The target is a bacterial SET domain-containing protein-lysine N-methyltransferase, possibly a single domain of the full protein. Its binding site combines largely hydrophobic strands with adjoining loops and helices that carry several charged residues.

Target sequence: MTTSTNKIDALESDYLYTNQSQIPESGNGLFTAIDLYEGETISVFKGEILTDQEAKKRAEKGIDNYFISLLDGSIMDSMSVSCFAKYANDAKGSSNSNFKNNAKITLDDDDNVCIEAIRDIDANEEIFCGYGKRYWAKHG

Starting nanobody sequence: QLQLVESGGGLVQAGGSLRLSCTASGSSHYMGWFRQGPGKEREFVAVINVDGDSTYYVDSVKGRFTISRDNAKNTLYLQMNSLKSEDTAVYYCAAYGYRRYYYDYWGKGTRVTVSS

The two are predicted to dock like this:
């Protein structure tokens, strides 16, 4: 019963859009066209499932910044695949902004990696989610 | 910088049990075990997420191995029961985020030898 109330009954393209991020020098950001409520699944990461050899080759070329760890131990690369989730910026990244994360990266009920609202988010707000300390220690 | 230290490896007879531990200097979204058997590539064994409510096991160990974590101690455990000779490997602890770079942090490993 409760799991059906966390899923938005629409295509992501119907309620999400990208625009220039409000965080300076962060490129595109992810925005909602509708009100979102705490606990809702906003967007699911999509990508290309890589073999370990493929992942290692991309890492050696420095193009592993969109890697997503799946629960089964595999790596998914979102770089060249259309998905909204990869555009959500971390408000606590390398910039000293006044914005705060309003979402988190987590697993949904099917163990897919997704972005989930951690508070109510008004229409046309930018969505920010934390990437974690290890991501920024490398980037940072 | 995250540091991972495995312990609990050793020699055990087939059908026996062993418990591996991994102490981490910090927390991460995932903690998991990988292993590398003689002449084989490293393979995934098991993982648990930060909340402890999602686990995944490779089919060859399902029902025999149990992963758990104690977030207060930043410690990961792998209880290995009904051990088989094919479980002989160096077992590595790993800790990584949902979003990551390929070269995340790994422990140095602990050796498990299952004798017939």
């Amino acid at each position: 019963m409760t799991t059906s109330t966390n899923k938005i009954d629409a295509l992501e393209s119907d309620y999400l859009y990208t625009n220039q991020s409000q965080i300076p020098e962060s490129g595109n950001g992810l925005f909602t066209a509708i009100d979102l409520y705490e606990g809702e699944t906003i967007s699911v990461f999509k990508g290309e499932i890589l073999t370990d050899q493929e992942a290692k080759k991309r890492a050696e070329k420095g193009i592993d910044n969109y890697f997503i760890s799946l629960l089964d131990g595999s790596i998914m690369d979102s770089m060249s695949v259309s998905c909204f989730a990869k555009y959500a910026n971390d408000a606590k990244g390398s910039s000293n902004s006044n914005f705060k994360n309003n979402a988190k990266i987590t697993l949904d009920d099917d163990d897919n990696v997704c972005i989930e609202a951690i508070r109510d988010i008004d229409a046309n707000e930018e969505i920010f989610c934390g990437y974690g300390k290890r991501y920024w220690a490398k980037h940072g | 910088q995250l540091q991972l230290v495995e312990s609990g490896g050793g020699l055990v007879q087939a059908g026996g049990s062993l418990r591996l531990s991994c102490t981490a200097s910090g927390s991460s979204h995932y903690m998991g075990w990988f292993r590398q058997g003689p002449g084989k590539e490293r393979e995934f064994v098991a993982v648990i997420n930060v909340d402890g409510d999602s686990t995944y096991y490779v089919d060859s160990v399902k029902g025999r191995f149990t992963i758990s974590r104690d977030n207060a101690k930043n410690t990961l455990y792998l209880q290995m029961n009904s051990l088989k000779s094919e479980d002989t490997a160096v077992y590595y602890c790993a800790a990584y985020g949902y979003r990551r770079y390929y070269y995340d942090y790994w422990g140095k490993g602990t050796r498990v030898t299952v004798s017939s």

All structures and binding outcomes here are predictions, with no experimental measurements behind them. Residues are numbered sequentially along each chain, not by an antibody scheme. Each step mutates the nanobody and is compared with the parent sequence, the best design up to that point.

## Step 1

Tyr30→Leu/Arg100→Ser comes out far behind in the prediction. In the parent, Tyr30 hydrogen-bonds to the backbone of target Ser69 and Leu71, while Arg100 lies against target Phe67, Ser69 and Ile75. The variant cannot be placed reliably, and the two mutations' effects cannot be separated.

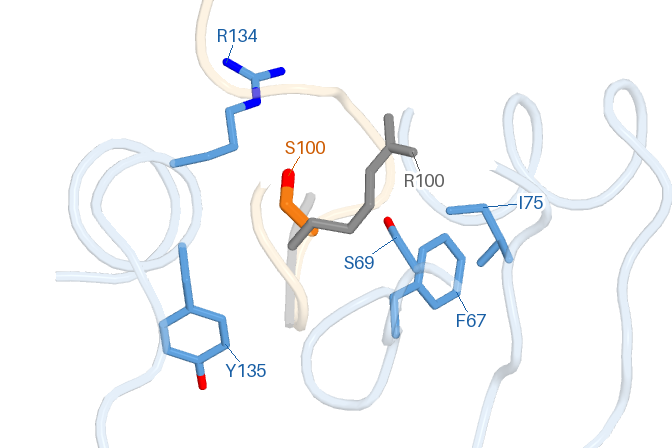
Arg100→Ser near target Phe67, Ser69 and Ile75, with the old side chain gray, the new one orange and target residues blue. These views use one predicted model apiece and draw its polar contacts as dashes; the text counts only contacts that most of the models share.

## Step 2

With Tyr96→Trp/Arg100→Gly, predicted affinity is much lower. Tyr96 rests on target Ser69, which Arg100 also touches. A bulkier indole may fit poorly there, although the binding mode is uncertain and tryptophan is not tested alone.

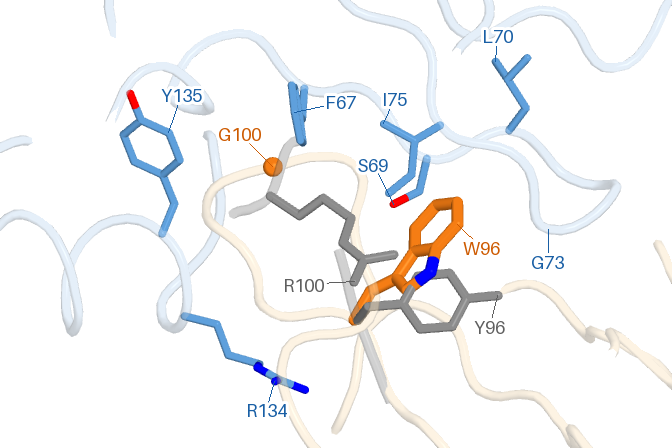
Tyr96→Trp/Arg100→Gly laid onto the parent's pose, near target Phe67, Ser69 and Ile75.

## Step 3

Tyr98→Val lowers predicted affinity sharply. Tyr98 pairs its backbone with target Ser69 and covers target Ile105, Thr106, Leu107 and Val113. No dependable complex emerges with valine, which is probably too short to span this mostly nonpolar patch.

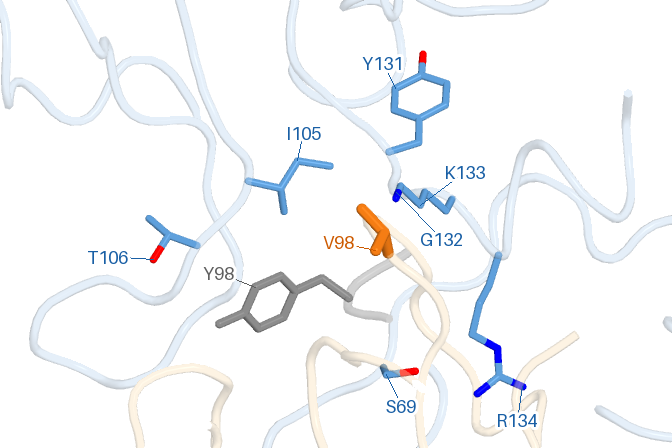
Tyr98→Val on the parent's pose, beside target Ser69, Ile105 and Thr106.

## Step 4

The prediction puts Tyr56→Asp far behind. The original ring lies on target Leu71 and Asp72. Aspartate's position is unresolved, but it plausibly gives up nonpolar contact with the first and brings a like charge near the second.

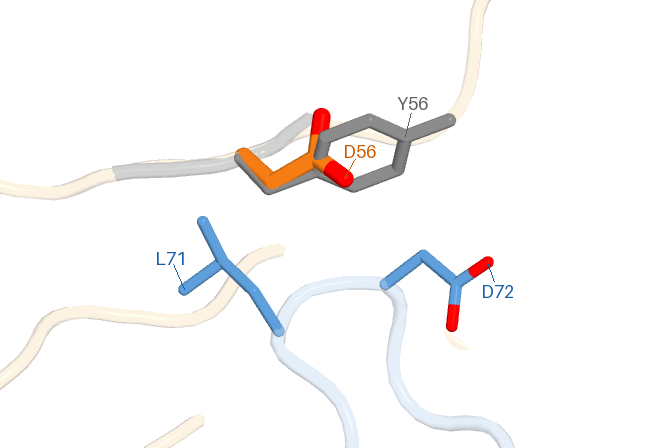
Tyr56→Asp overlaid on the parent's pose, with target Leu71 and Asp72.

## Step 5

Val47→Phe gives much lower predicted affinity. This framework valine touches target Leu71, and the variant has no clear docking position. Since both side chains are hydrophobic, crowding by the larger ring is a likely cause.

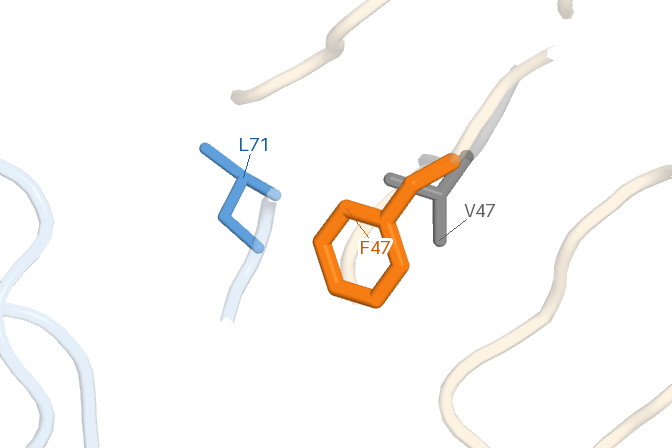
Val47→Phe beside target Leu71, using the parent's pose.

## Step 6

Tyr101→Asn/Tyr105→Asp falls far behind in the prediction. Tyr101 contacts target Asp64, Asn65, Tyr135 and Lys138 and hydrogen-bonds to target His139, while Tyr105 leans on target Arg134. Small polar replacements may lose too much contact surface, though no trustworthy structure confirms this.

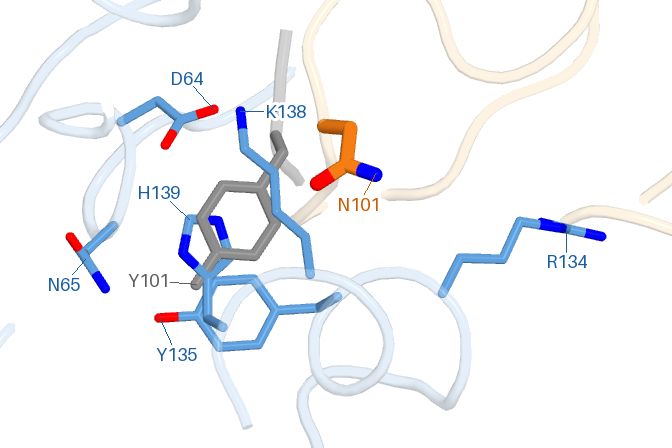
Tyr101→Asn among target Asp64, Asn65, Tyr135 and His139.

## Step 7

Predicted affinity is far lower for Tyr96→Arg/Tyr102→His. Tyr96 meets target Ser69; Tyr102 hydrogen-bonds to target Asp52 and sits among target Ala55, Lys56, Ala59, Phe67 and Ile75. With the variant's placement uncertain, either the added charge or the smaller ring could be responsible.

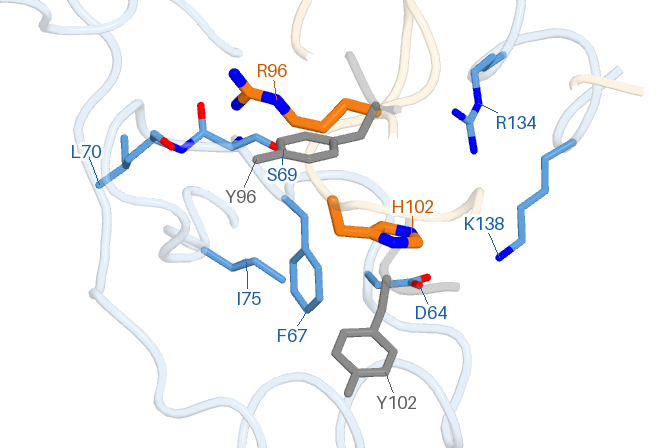
Tyr96→Arg/Tyr102→His on the parent's pose, near target Phe67, Ser69 and Ile75.

## Step 8

Ser28→Arg trails by a wide margin in the prediction. Serine only grazes target Arg134, and the mutant yields no convincing complex. A long, positive side chain may crowd or repel that target arginine.

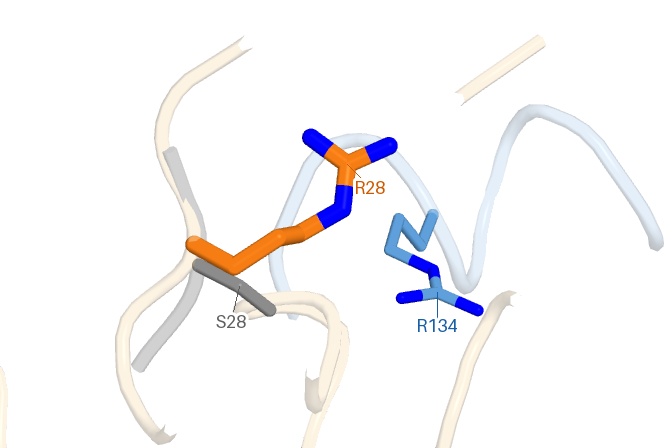
Ser28→Arg laid onto the parent's pose, beside target Arg134.

## Step 9

Tyr101→His/Asp104→Gly comes out far behind in the prediction. It shrinks the ring that reaches target Tyr135 and His139 and removes the carboxylate that forms a salt bridge with target Arg134. Either could matter, but the modelled arrangement is too uncertain to say.

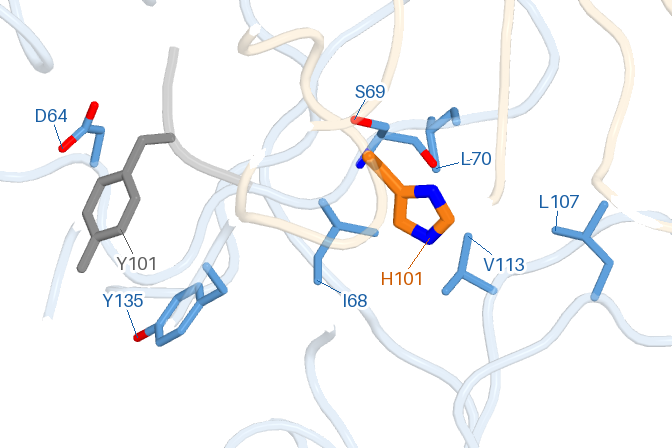
Tyr101→His on the parent's pose, with target Asp64, Ile68 and Tyr135.

## Step 10

For Tyr30→Phe/Tyr105→Ile, predicted affinity is much lower. Phenylalanine lacks the hydroxyl that bonds to the backbone of target Ser69 and Leu71, and isoleucine offers no aromatic face to target Arg134. Both losses are plausible causes, with no settled geometry to distinguish them.

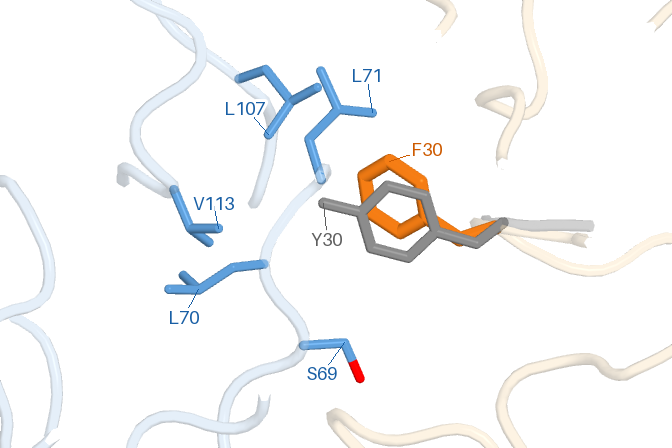
Tyr30→Phe overlaid on the parent's pose, near target Ser69, Leu70 and Leu71.

## Step 11

Ser54→Tyr/Tyr101→His lands far behind in the prediction. Ser54 touches target Leu71 and hydrogen-bonds to target Asp111, an arrangement tyrosine may be too large to preserve. The complex is poorly defined, however, and His101, shared with step 9, could also contribute.

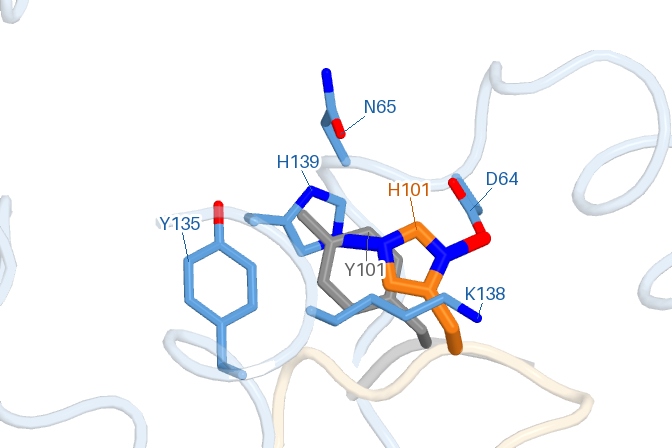
Tyr101→His among target Asp64, Asn65, Tyr135 and His139.

## Step 12

Tyr98→Leu/Tyr101→Arg has far lower predicted affinity, so the starting design remains the parent sequence. Leucine replaces the ring covering target Ile105 to Leu107, and arginine adds positive charge where Tyr101 meets target Lys138. No reliable structure results, but alongside step 3 this is consistent with an aromatic preference at position 98.

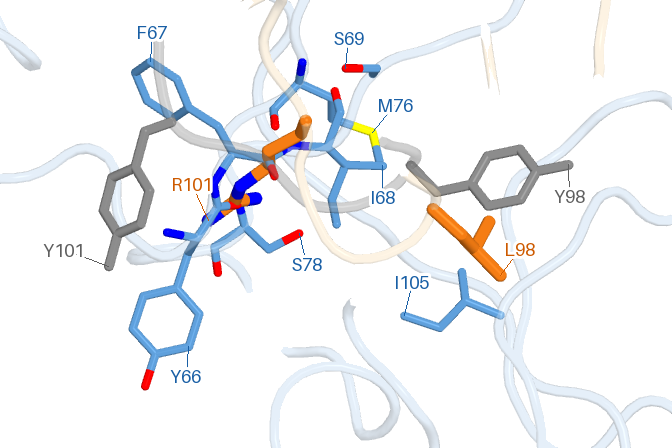
Tyr98→Leu/Tyr101→Arg on the parent's pose, with target Phe67, Ser69 and Ile105.

## Step 13

Arg100→Gly comes out far ahead in the prediction and is carried into the parent sequence. Glycine gives up arginine's packing but keeps the backbone hydrogen bond with target Phe67 and adds one to target Ser69. Nearby, Arg99 gains target Ile105, and Tyr101 reaches target Ala55 and bonds to the backbone of target Lys56. In exchange, Gly97 loses its bond to target Ser69, Tyr98 leaves target Val113, and Tyr101 leaves target Asp64.

Glycine's small size and flexibility probably let the binder loop settle differently against the target strand. The same mutation appears in step 2, which points to Trp96, alone or in combination, as the liability there.

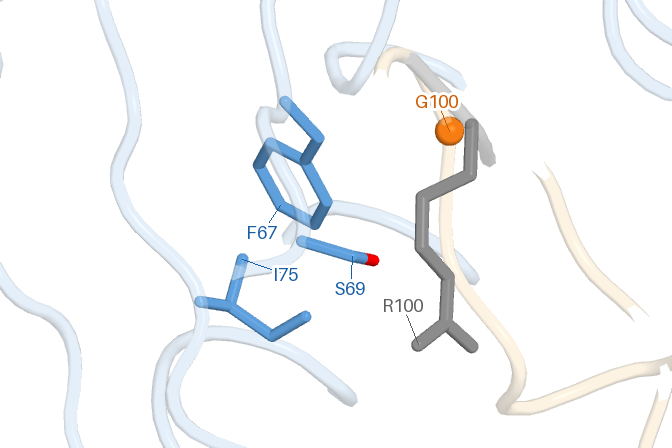
Arg100→Gly beside target Phe67, Ser69 and Ile75.

## Step 14

Predicted affinity drops steeply with Tyr56→His/Arg99→Ile. His56 keeps target Leu71 but loses target Asp72. Ile99 still contacts target Ile68, Ile105, Tyr131 and Tyr135, yet loses target Tyr66 and arginine's hydrogen bonds to target Asn65 and Tyr131. Hydrophobic contact alone may be insufficient at position 99, although the mutations are not separated and neighboring hydrogen bonds also shift.

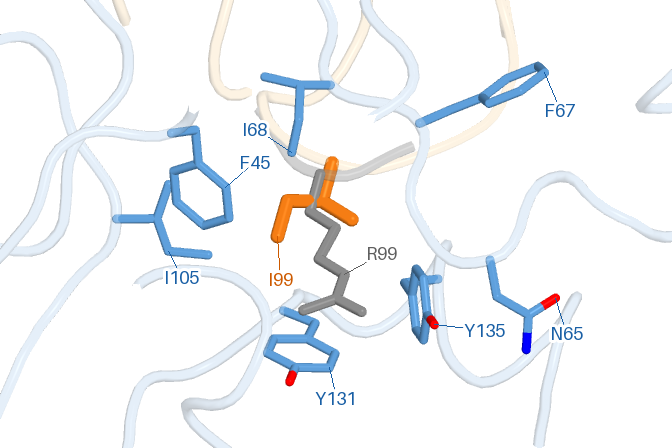
Arg99→Ile among target Asn65, Ile68, Ile105, Tyr131 and Tyr135.

## Step 15

Gly97→Leu finishes far behind in the prediction. Glycine makes only a glancing contact with target Ser69, and the leucine variant finds no well-supported position. The loop probably needs the space or backbone freedom that glycine provides.

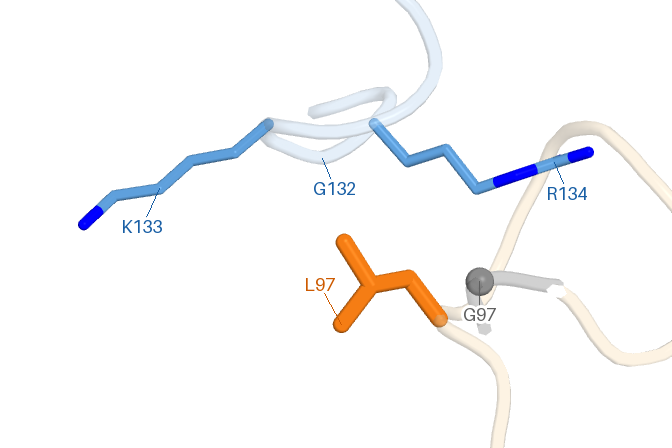
Gly97→Leu near target Gly132, Lys133 and Arg134.

## Step 16

With Val50→Leu/Asp53→Gly, predicted affinity is higher, and both mutations join Gly100 in the parent sequence. Neither position touches the target consistently, before or after. Elsewhere, Tyr30 gains target Leu70 but loses its bond to target Leu71, and Tyr98 regains target Val113. Binder Leu2 and Arg99 lose contact with target Arg134 and Tyr66, respectively. An indirect effect on loop shape is possible, but the contacts do not clearly explain the gain or credit either mutation.

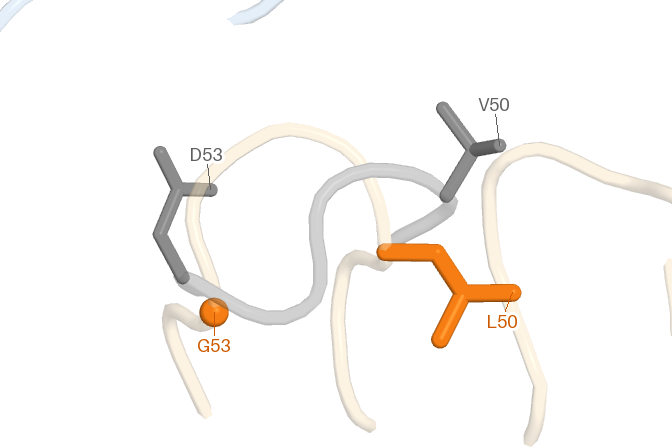
Val50→Leu/Asp53→Gly, with no target residue close enough to draw.

## Step 17

Tyr56→Glu comes out behind in the prediction. Glutamate still reaches target Leu71 and Asp72, but binder Ser54 loses its contact with that leucine. As with aspartate in step 4, an acid seems less suited than an aromatic ring to this partly nonpolar, partly negative surface.

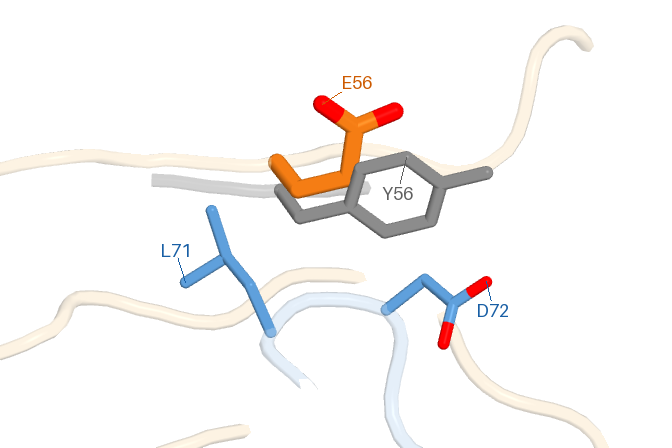
Tyr56→Glu beside target Leu71 and Asp72.

## Step 18

Tyr101→Met lowers predicted affinity. In the current parent, Tyr101 spans target Ala55, Lys56, Ala59, Asp64, Phe67 and Ile75. Methionine retains only the last two, and binder Tyr30 loses target Leu70. The broad ring apparently bridges the target's helix and strands better than a slender chain does.

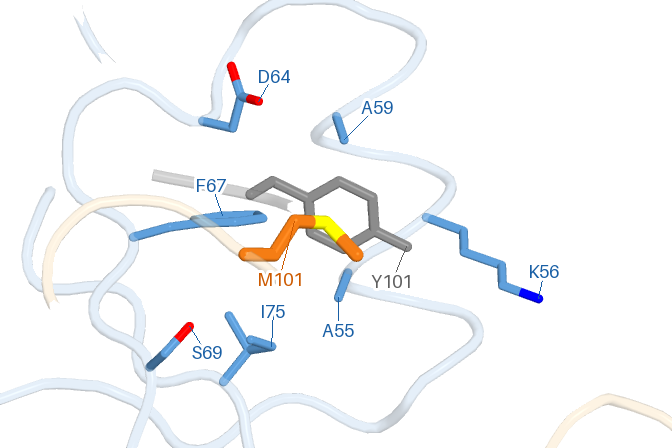
Tyr101→Met among target Ala55, Lys56, Ala59, Phe67 and Ile75.

## The resulting design

The best design overall is Val50→Leu/Asp53→Gly/Arg100→Gly. Its predicted affinity is far higher than that of the start, and its interface is modelled with confidence.

Final sequence: QLQLVESGGGLVQAGGSLRLSCTASGSSHYMGWFRQGPGKEREFVAVINLDGGSTYYVDSVKGRFTISRDNAKNTLYLQMNSLKSEDTAVYYCAAYGYRGYYYDYWGKGTRVTVSS

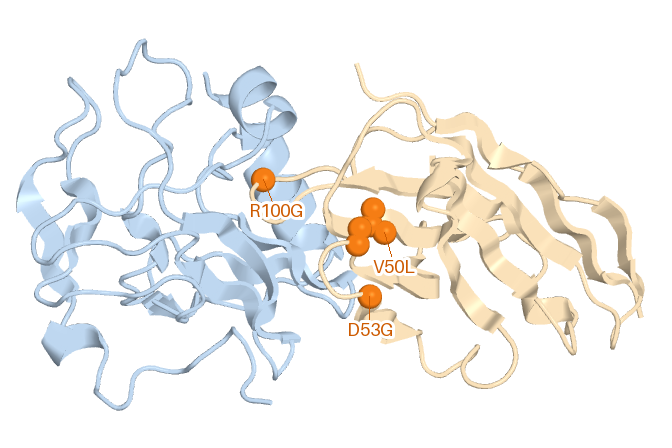
The whole final complex, with the target pale blue, the binder pale orange and side chains that differ from the start as orange spheres.

## What the target favors

The predictions favor a binder loop that pairs its backbone with target Phe67 and Ser69, through Gly100 and Tyr98, and keeps glycine at position 97. Large side chains flank this pairing: Tyr98 covers target Ile105 to Leu107 and Val113, while Tyr101 fills much of the helix-and-strand patch initially occupied by binder Tyr102. Arg99 combines packing on target Ile68, Ile105, Tyr131 and Tyr135 with a hydrogen bond to the backbone of target Asn65.

Around target Leu71, the favored arrangement has a compact hydrophobic Val47 and an aromatic Tyr56. Tyr30 and Ser54 add hydrogen bonds, though they, like Arg99, are tested only in paired mutations. Leu50 and Gly53 are favored together despite lacking steady contact.

The predictions argue against added bulk at binder positions 47 and 97, acids at 56, arginine at 28 near target Arg134, and replacing the rings at 98 or 101 with smaller aliphatic side chains.